The starting design was a 113-residue nanobody against a quinol monooxygenase.

Target sequence: MENVVITAVLSSKPGMEESLYKVLQKVVEPSRNEEGCMTYQLHQSLDDVGTFIFYEIWKNEEAVQSHIMSEHYKAYREQAESLIETRHVYRMKMV

Starting binder: QVQLVESGGGLVQPGRSLRLSCAASGYTISTELMAWYRQAPGKQRELVASISGSGITMYADSVKGRFTISRDNGKNTVYLQMNSLKPEDTAVYYCNVVFENYWGQGTQVTVSS

Here is the predicted structure of the unmutated complex.
């Protein structure tokens, strides 16, 4: 089974940059602690402080499905909903 | 242009079954992680079931053993078979492409005697 690589690109609503950052920070450590999580990194753009990227590597599809059903993922999605302008998720492979 | 259209909801008595359908148009869902969510009045939307592009399924504890998610990629459609329905299952059910911003309008399921 091939590892699942995910990049999530998030942009905050104007004025919500710090609030979004705080919400996104909270989900990192619990996600890293999931059995199937191989990598979970939060990056902030140097050129636009309201742009963030999650870079994630999961053991397999089941690990991803477990992640989206977790309480910490649910909390992150709920708390971020009103703060986010756009969110785009890409399923990736290394080339 | 992208539409997800849920159907199959209704009013049923406890213990009965319903089958929900989610038909996608304007977007091919065959490789997508698809999910059913539900939202009861005054409650937050919760994930009920998901199915990966390769067919791996996962369920919330509250519905495990009673609900079955499936897909028919030839019809670009995802289903939720709901057996042994309980009043607690009363909600608007939404189909969702998990990693996109595509949501259906929802279908009402009411379980009441």
């Amino acid at each position: 089974m091939e590892n699942v690589v995910i990049t999530a690109v998030l942009s905050s609503k104007p004025g919500m940059e710090e609030s979004l950052y705080k919400v996104l920070q909270k989900v990192v450590e619990p996600s890293r602690n999931e059995e199937g999580c191989m990598t979970y990194q939060l990056h902030q753009s140097l050129d636009d402080v309201g742009t963030f990227i999650f870079y994630e590597i999961w053991k397999n599809e089941e690990a991803v499905q477990s992640h989206i059903m977790s309480e910490h993922y649910k909390a992150y999605r709920e708390q971020a909903e009103s703060l986010i302008e756009t969110r785009h998720v890409y399923r990736m492979k290394m080339v | 242009q992208v539409q997800l259209v849920e159907s199959g909801g209704g009013l049923v008595q406890p213990g009965r079954s319903l089958r929900l359908s989610c038909a996608a148009s304007g977007y091919t869902i065959s490789t997508e992680l698809m999910a059913w969510y539900r939202q009861a009045p005054g409650k937050q939307r919760e994930l009920v079931a998901s199915i990966s592009g390769s067919g791996i399924t996962m369920y919330a504890d509250s519905v495990k053993g009673r609900f079955t998610i499936s897909r028919d990629n030839g019809k670009n459609t995802v289903y939720l078979q709901m057996n042994s329905l309980k009043p607690e299952d009363t909600a608007v059910y939404y189909c969702n492409v998990v990693f996109e911003n595509y949501w259906g309008q929802g279908t009402q399921v009411t379980v009441s005697s």

All structures and outcomes here were computed, and none was tested experimentally. Numbering runs sequentially along each chain, not by an antibody scheme.

The binder's CDR2 lay along a target helix. Its Ser52 and Ser54 hydrogen-bonded to target Glu61, Ser50 bonded to target Gln65, and Met58 stretched across target Glu62, Gln65, Ser66 and Met69. Binder Leu47 and Val98 rested against target Ile68. Binder Phe99 sat among target Ile6, Val64, Val89 and Arg91, and binder Glu32 formed a salt bridge with that arginine.

## Variant 1

Together, S52H, M58V and Y59W sharply reduced predicted engagement relative to the starting design. The binder could not be placed reliably, so contacts offered no explanation, though two of the changes replaced residues that had gripped the helix.

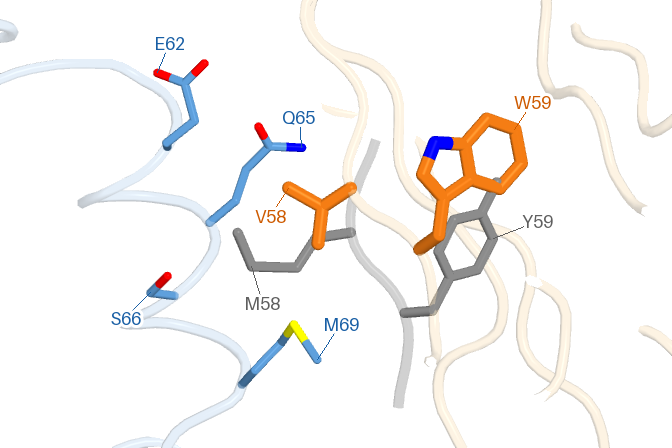
M58V and Y59W near target Glu62, Gln65, Ser66 and Met69, with old side chains gray, new ones orange and target residues blue. In every panel, a dashed line is a polar contact in that particular model; the discussion ignores those that don't recur across predictions.

## Variant 2

For I51D with S52G, predicted affinity was lower than at the start. Position 51 only grazed target Gln65 either way. Glycine, lacking a hydroxyl, lost serine's hydrogen bond and packing with target Glu61, which may have contributed.

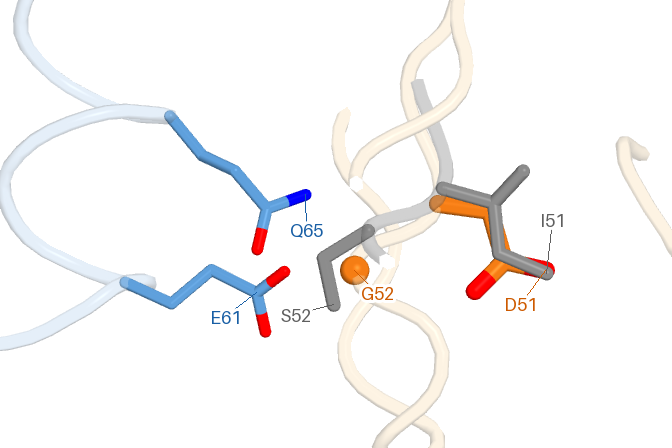
S52G and I51D beside target Glu61 and Gln65.

## Variant 3

The S52T and M58A changes seemed to hurt modeled binding. Thr52 touched target Glu61 without hydrogen-bonding, and binder Ser54 also lost its bond there. Ala58 kept target Gln65 and Met69 but fell short of Glu62 and Ser66, so either change could have been costly.

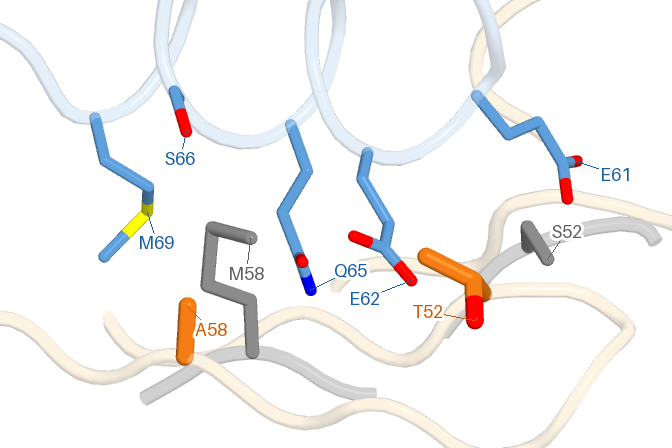
M58A and S52T with target Glu61, Glu62, Gln65, Ser66 and Met69.

## Variant 4

Carrying L33F, I51V and F99W, the predicted complex appeared far less stable than the starting one. No dependable pose emerged. Enlarging two interface side chains at once may have crowded the fit.

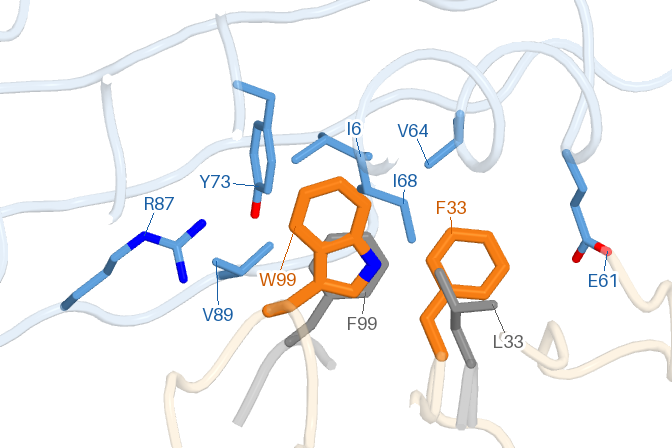
F99W and L33F near target Ile6, Val64, Ile68 and Val89.

## Variant 5

Modeling suggested that S50R and S52K greatly loosened binding, leaving the binder's placement uncertain. Long cationic side chains probably could not fit where the serines had bonded to target Gln65 and Glu61, despite the nearby negative charge.

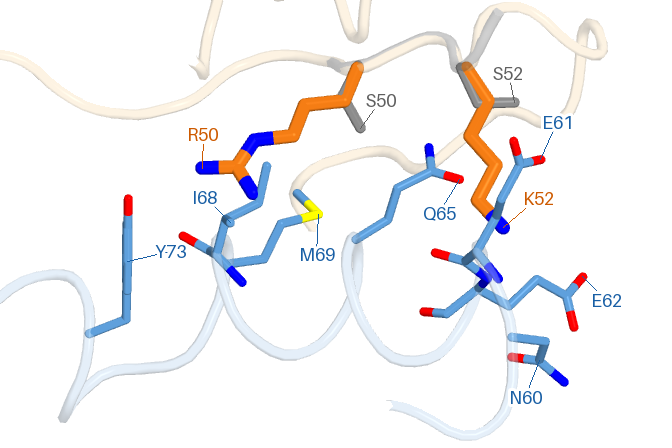
S52K and S50R laid onto the earlier pose, near target Glu61, Glu62 and Gln65.

## Variant 6

With F99L, predicted binding came out weaker than at the start. Leucine kept target Ile6 and Arg91 but lost Val64 and Val89, and binder Glu32 lost its salt bridge. This largely hydrophobic patch apparently suited a broad aromatic ring better.

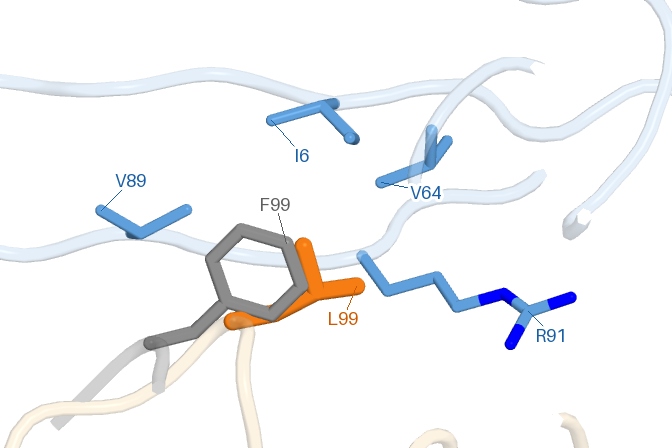
F99L among target Ile6, Val64, Val89 and Arg91.

## Variant 7

L33V, in CDR1, reduced predicted engagement. Leucine had pressed against target Gln65, whereas the shorter valine only brushed it. New contacts from binder Phe99 and Asn101 apparently did not compensate for the lost reach.

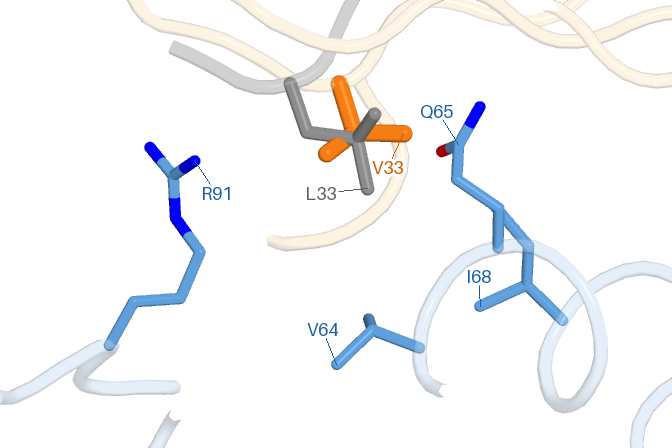
L33V near target Val64, Gln65, Ile68 and Arg91.

## Variant 8

For S50T, predicted affinity was higher, making this the best design so far. Threonine preserved the hydrogen bond to target Gln65. Its extra methyl may have steadied the hydroxyl, but the unchanged contacts did not explain the gain.

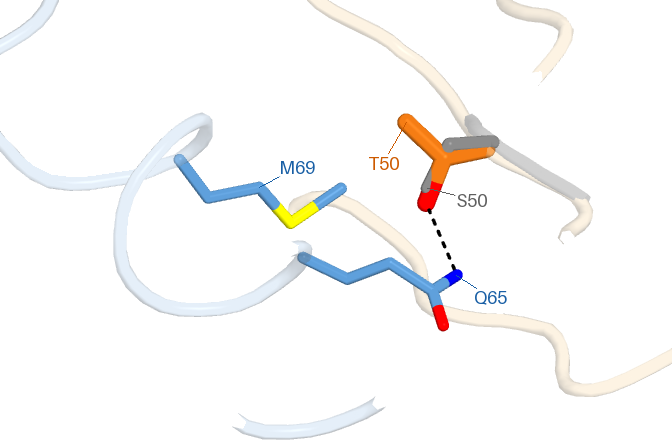
S50T beside target Gln65 and Met69.

## Variant 9

The I56T, V98W and F99Y changes seemed to help modeled binding greatly, and all were carried forward. Thr56 kept the backbone bond to target Gln65 and added packing and a hydrogen bond with Glu62, a natural partner for a hydroxyl. In CDR3, Trp98 offered target Ile68 a larger hydrophobic face, while Tyr99 lost target Val64 and Val89. Binder Glu100 gained a salt bridge to target Arg91. No single change could be credited.

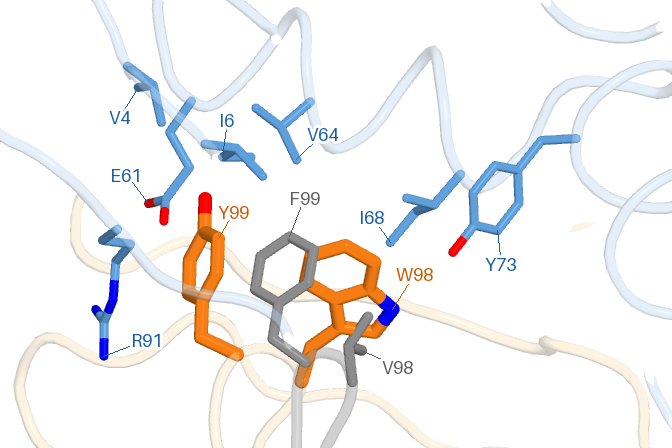
F99Y and V98W near target Ile6, Val64, Ile68 and Arg91.

## Variant 10

Carrying T50S, W98I and Y99F, the predicted complex appeared far less stable than the best design so far. Ser50 still bonded to target Gln65 and Phe99 broadened its packing, but Ile98 scarcely reached target Ile68, and both salt bridges to target Arg91 disappeared. Losing the tryptophan and undoing S50T were plausible causes.

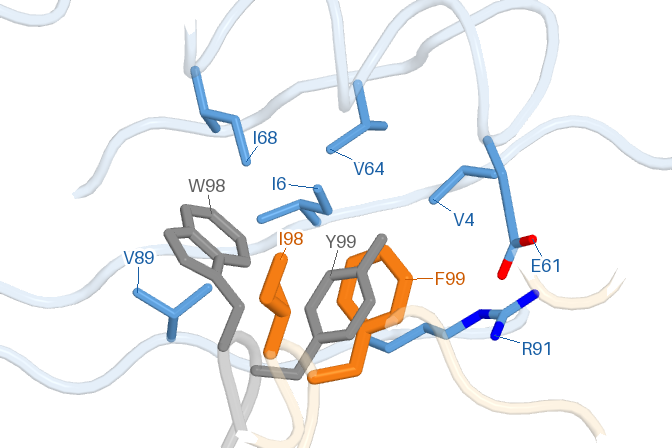
Y99F and W98I near target Val4, Ile6, Val64, Ile68 and Arg91.

## Variant 11

The modeled complex suggested that G53N left binding about unchanged, so glycine stayed. Asparagine retained the backbone bond to target Glu61 and added packing there, to no evident benefit.

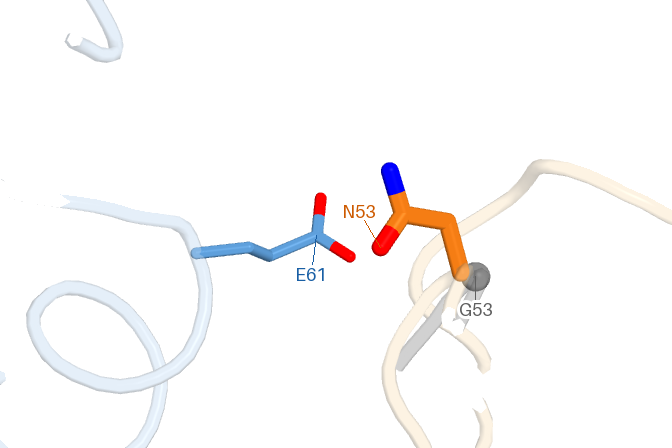
G53N beside target Glu61.

## Variant 12

With T57G, Y59T and E100T, predicted binding came out about equal, and the changes were not kept. Positions 57 and 59 remained at the fringe of the interface. Thr100 gave up the salt bridge to target Arg91, suggesting it was dispensable, although new packing elsewhere may have compensated.

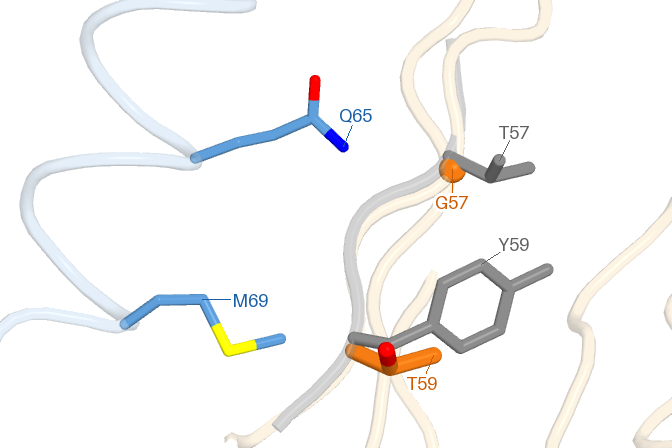
T57G and Y59T near target Gln65 and Met69.

## Variant 13

M58Y sharply reduced predicted engagement. Tyrosine kept target Gln65, Ser66 and Met69 but lost Glu62, and extra CDR3 packing did not rescue it. A rigid ring probably followed the helix surface less well than flexible methionine.

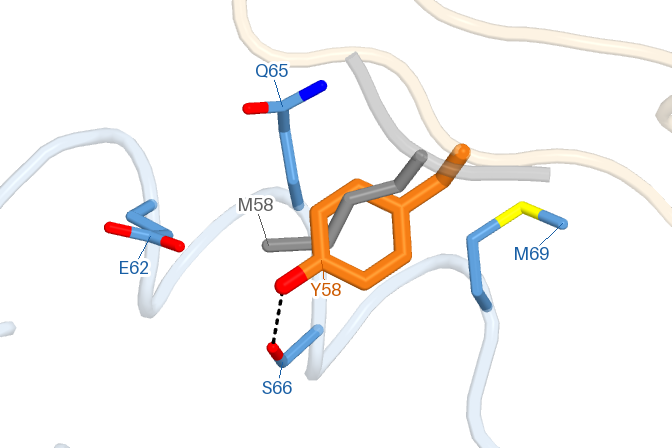
M58Y against target Glu62, Gln65, Ser66 and Met69.

## Variant 14

For T56I, M58A and W98V, predicted affinity was far lower than for the best design so far. Ile56 lost the hydrogen bond to target Glu62, Ala58 reached only target Met69, and Val98 made no lasting contact. The cost may have been spread over all three sites.

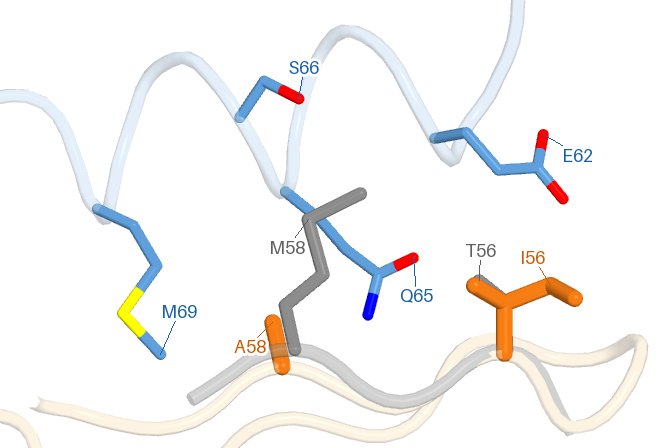
M58A and T56I with target Glu62, Gln65, Ser66 and Met69.

## Variant 15

The Y99F and E100R changes seemed to help modeled binding, and both were kept. Phe99 lay against target Ile6 and Arg91 as tyrosine had, while Arg100 lost the salt bridge and found no stable partner. The gain may have been indirect: binder Leu33 now met target Glu61, and binder Ser52 bonded to target Glu62.

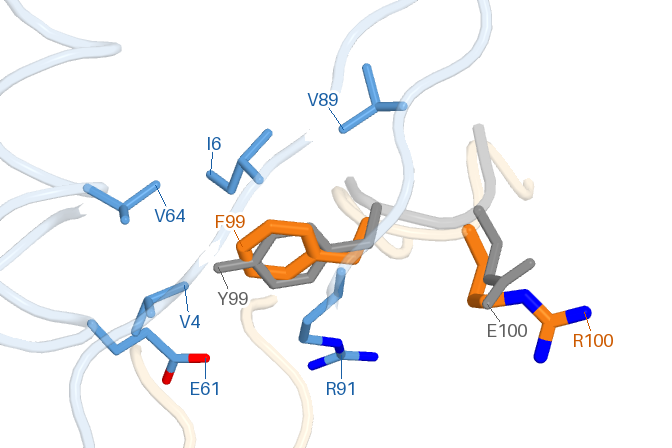
Y99F and E100R near target Ile6, Glu61 and Arg91.

## Variant 16

Carrying G53Y, S54G and W98L, the predicted complex appeared far less stable than the best design so far. Tyr53 traded its backbone bond to target Glu61 for packing, Gly54 lost the bond to target Glu62, and Leu98 kept target Ile68 but not Val89. Binder Glu32 also lost its salt bridge, so several losses probably combined.

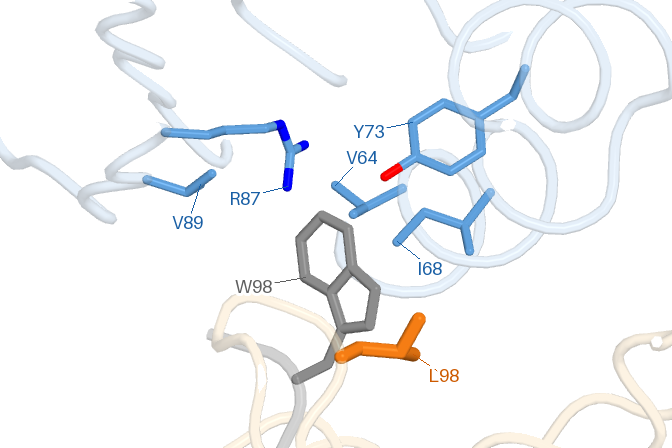
W98L near target Val64, Ile68, Tyr73 and Val89.

## Variant 17

The modeled complex suggested that I51A made little difference to binding, and isoleucine was retained. Both residues merely skimmed target Gln65, consistent with a minor interface role.

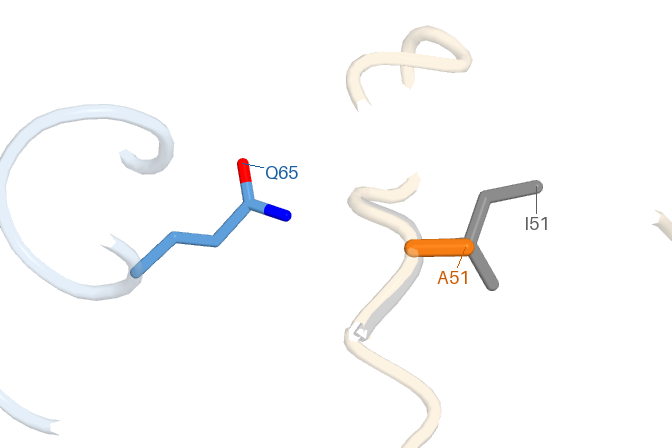
I51A near target Gln65.

## Variant 18

With S52R, predicted binding came out far weaker, with no reliable pose. Serine had nestled against target Glu61 and bonded to Glu62. As in the variants with histidine or lysine here, bulk was a likely problem, whatever the charge attraction.

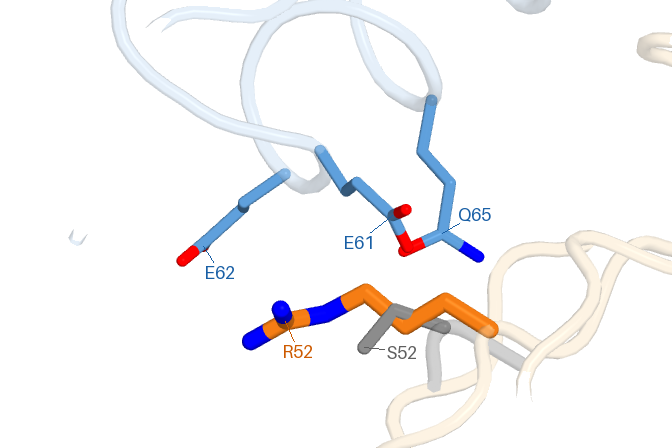
S52R near target Glu61, Glu62 and Gln65.

## Variant 19

I29F with M58Y sharply reduced predicted engagement. Position 29 made no lasting contact either way. Tyr58 kept all of methionine's partners and added a bond to the backbone of target Glu62, yet binder Glu32, Leu33 and Gln44 each lost an interaction. The ring may have fitted locally at the expense of the wider interface.

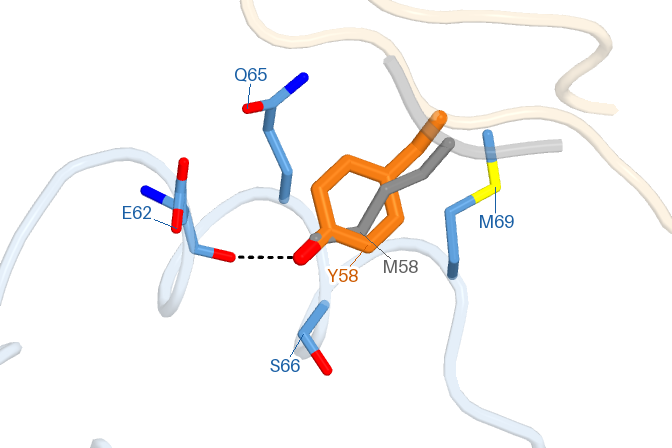
M58Y with target Glu62, Gln65, Ser66 and Met69.

## The final design

The best design overall was variant 15, carrying S50T, I56T, V98W and E100R, with position 99 back at phenylalanine. It had a confidently modeled interface and was predicted to bind far better than the start.

Final binder: QVQLVESGGGLVQPGRSLRLSCAASGYTISTELMAWYRQAPGKQRELVATISGSGTTMYADSVKGRFTISRDNGKNTVYLQMNSLKPEDTAVYYCNVWFRNYWGQGTQVTVSS

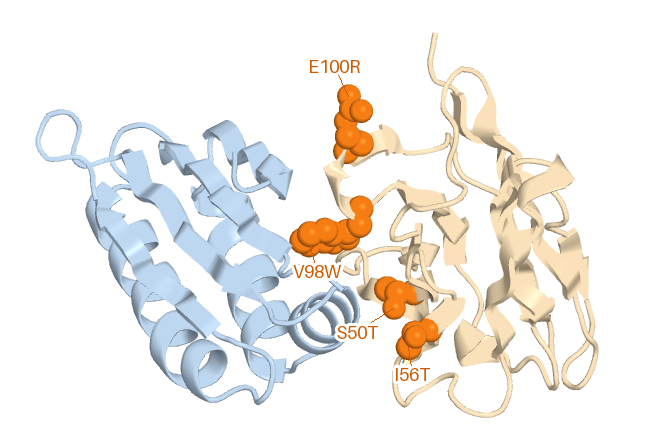
The final complex, with the target pale blue, the binder pale orange and side chains that differ from the start as orange spheres.

Along target Glu61, Glu62 and Gln65, the predictions favored small hydroxyl-bearing binder residues: Thr50, Ser52, Ser54 and Thr56. They also favored flexible Met58 across the helix and the reach of Leu33. On the hydrophobic patch they preferred aromatics, with binder Trp98 against target Ile68 and Val89, and binder Phe99 against target Ile6 and Arg91. The contributions of Thr56, Trp98 and Arg100 were never isolated. Binder Glu32, paired with target Arg91, and framework residues Gln44 and Leu47 completed the interface but were never varied.

The predictions argued against bulky or cationic side chains at binder positions 50 and 52, tyrosine at 58, and smaller side chains at 33, 99 and probably 58 and 98. At this site, fit appeared to matter more than opposite charge or an extra contact.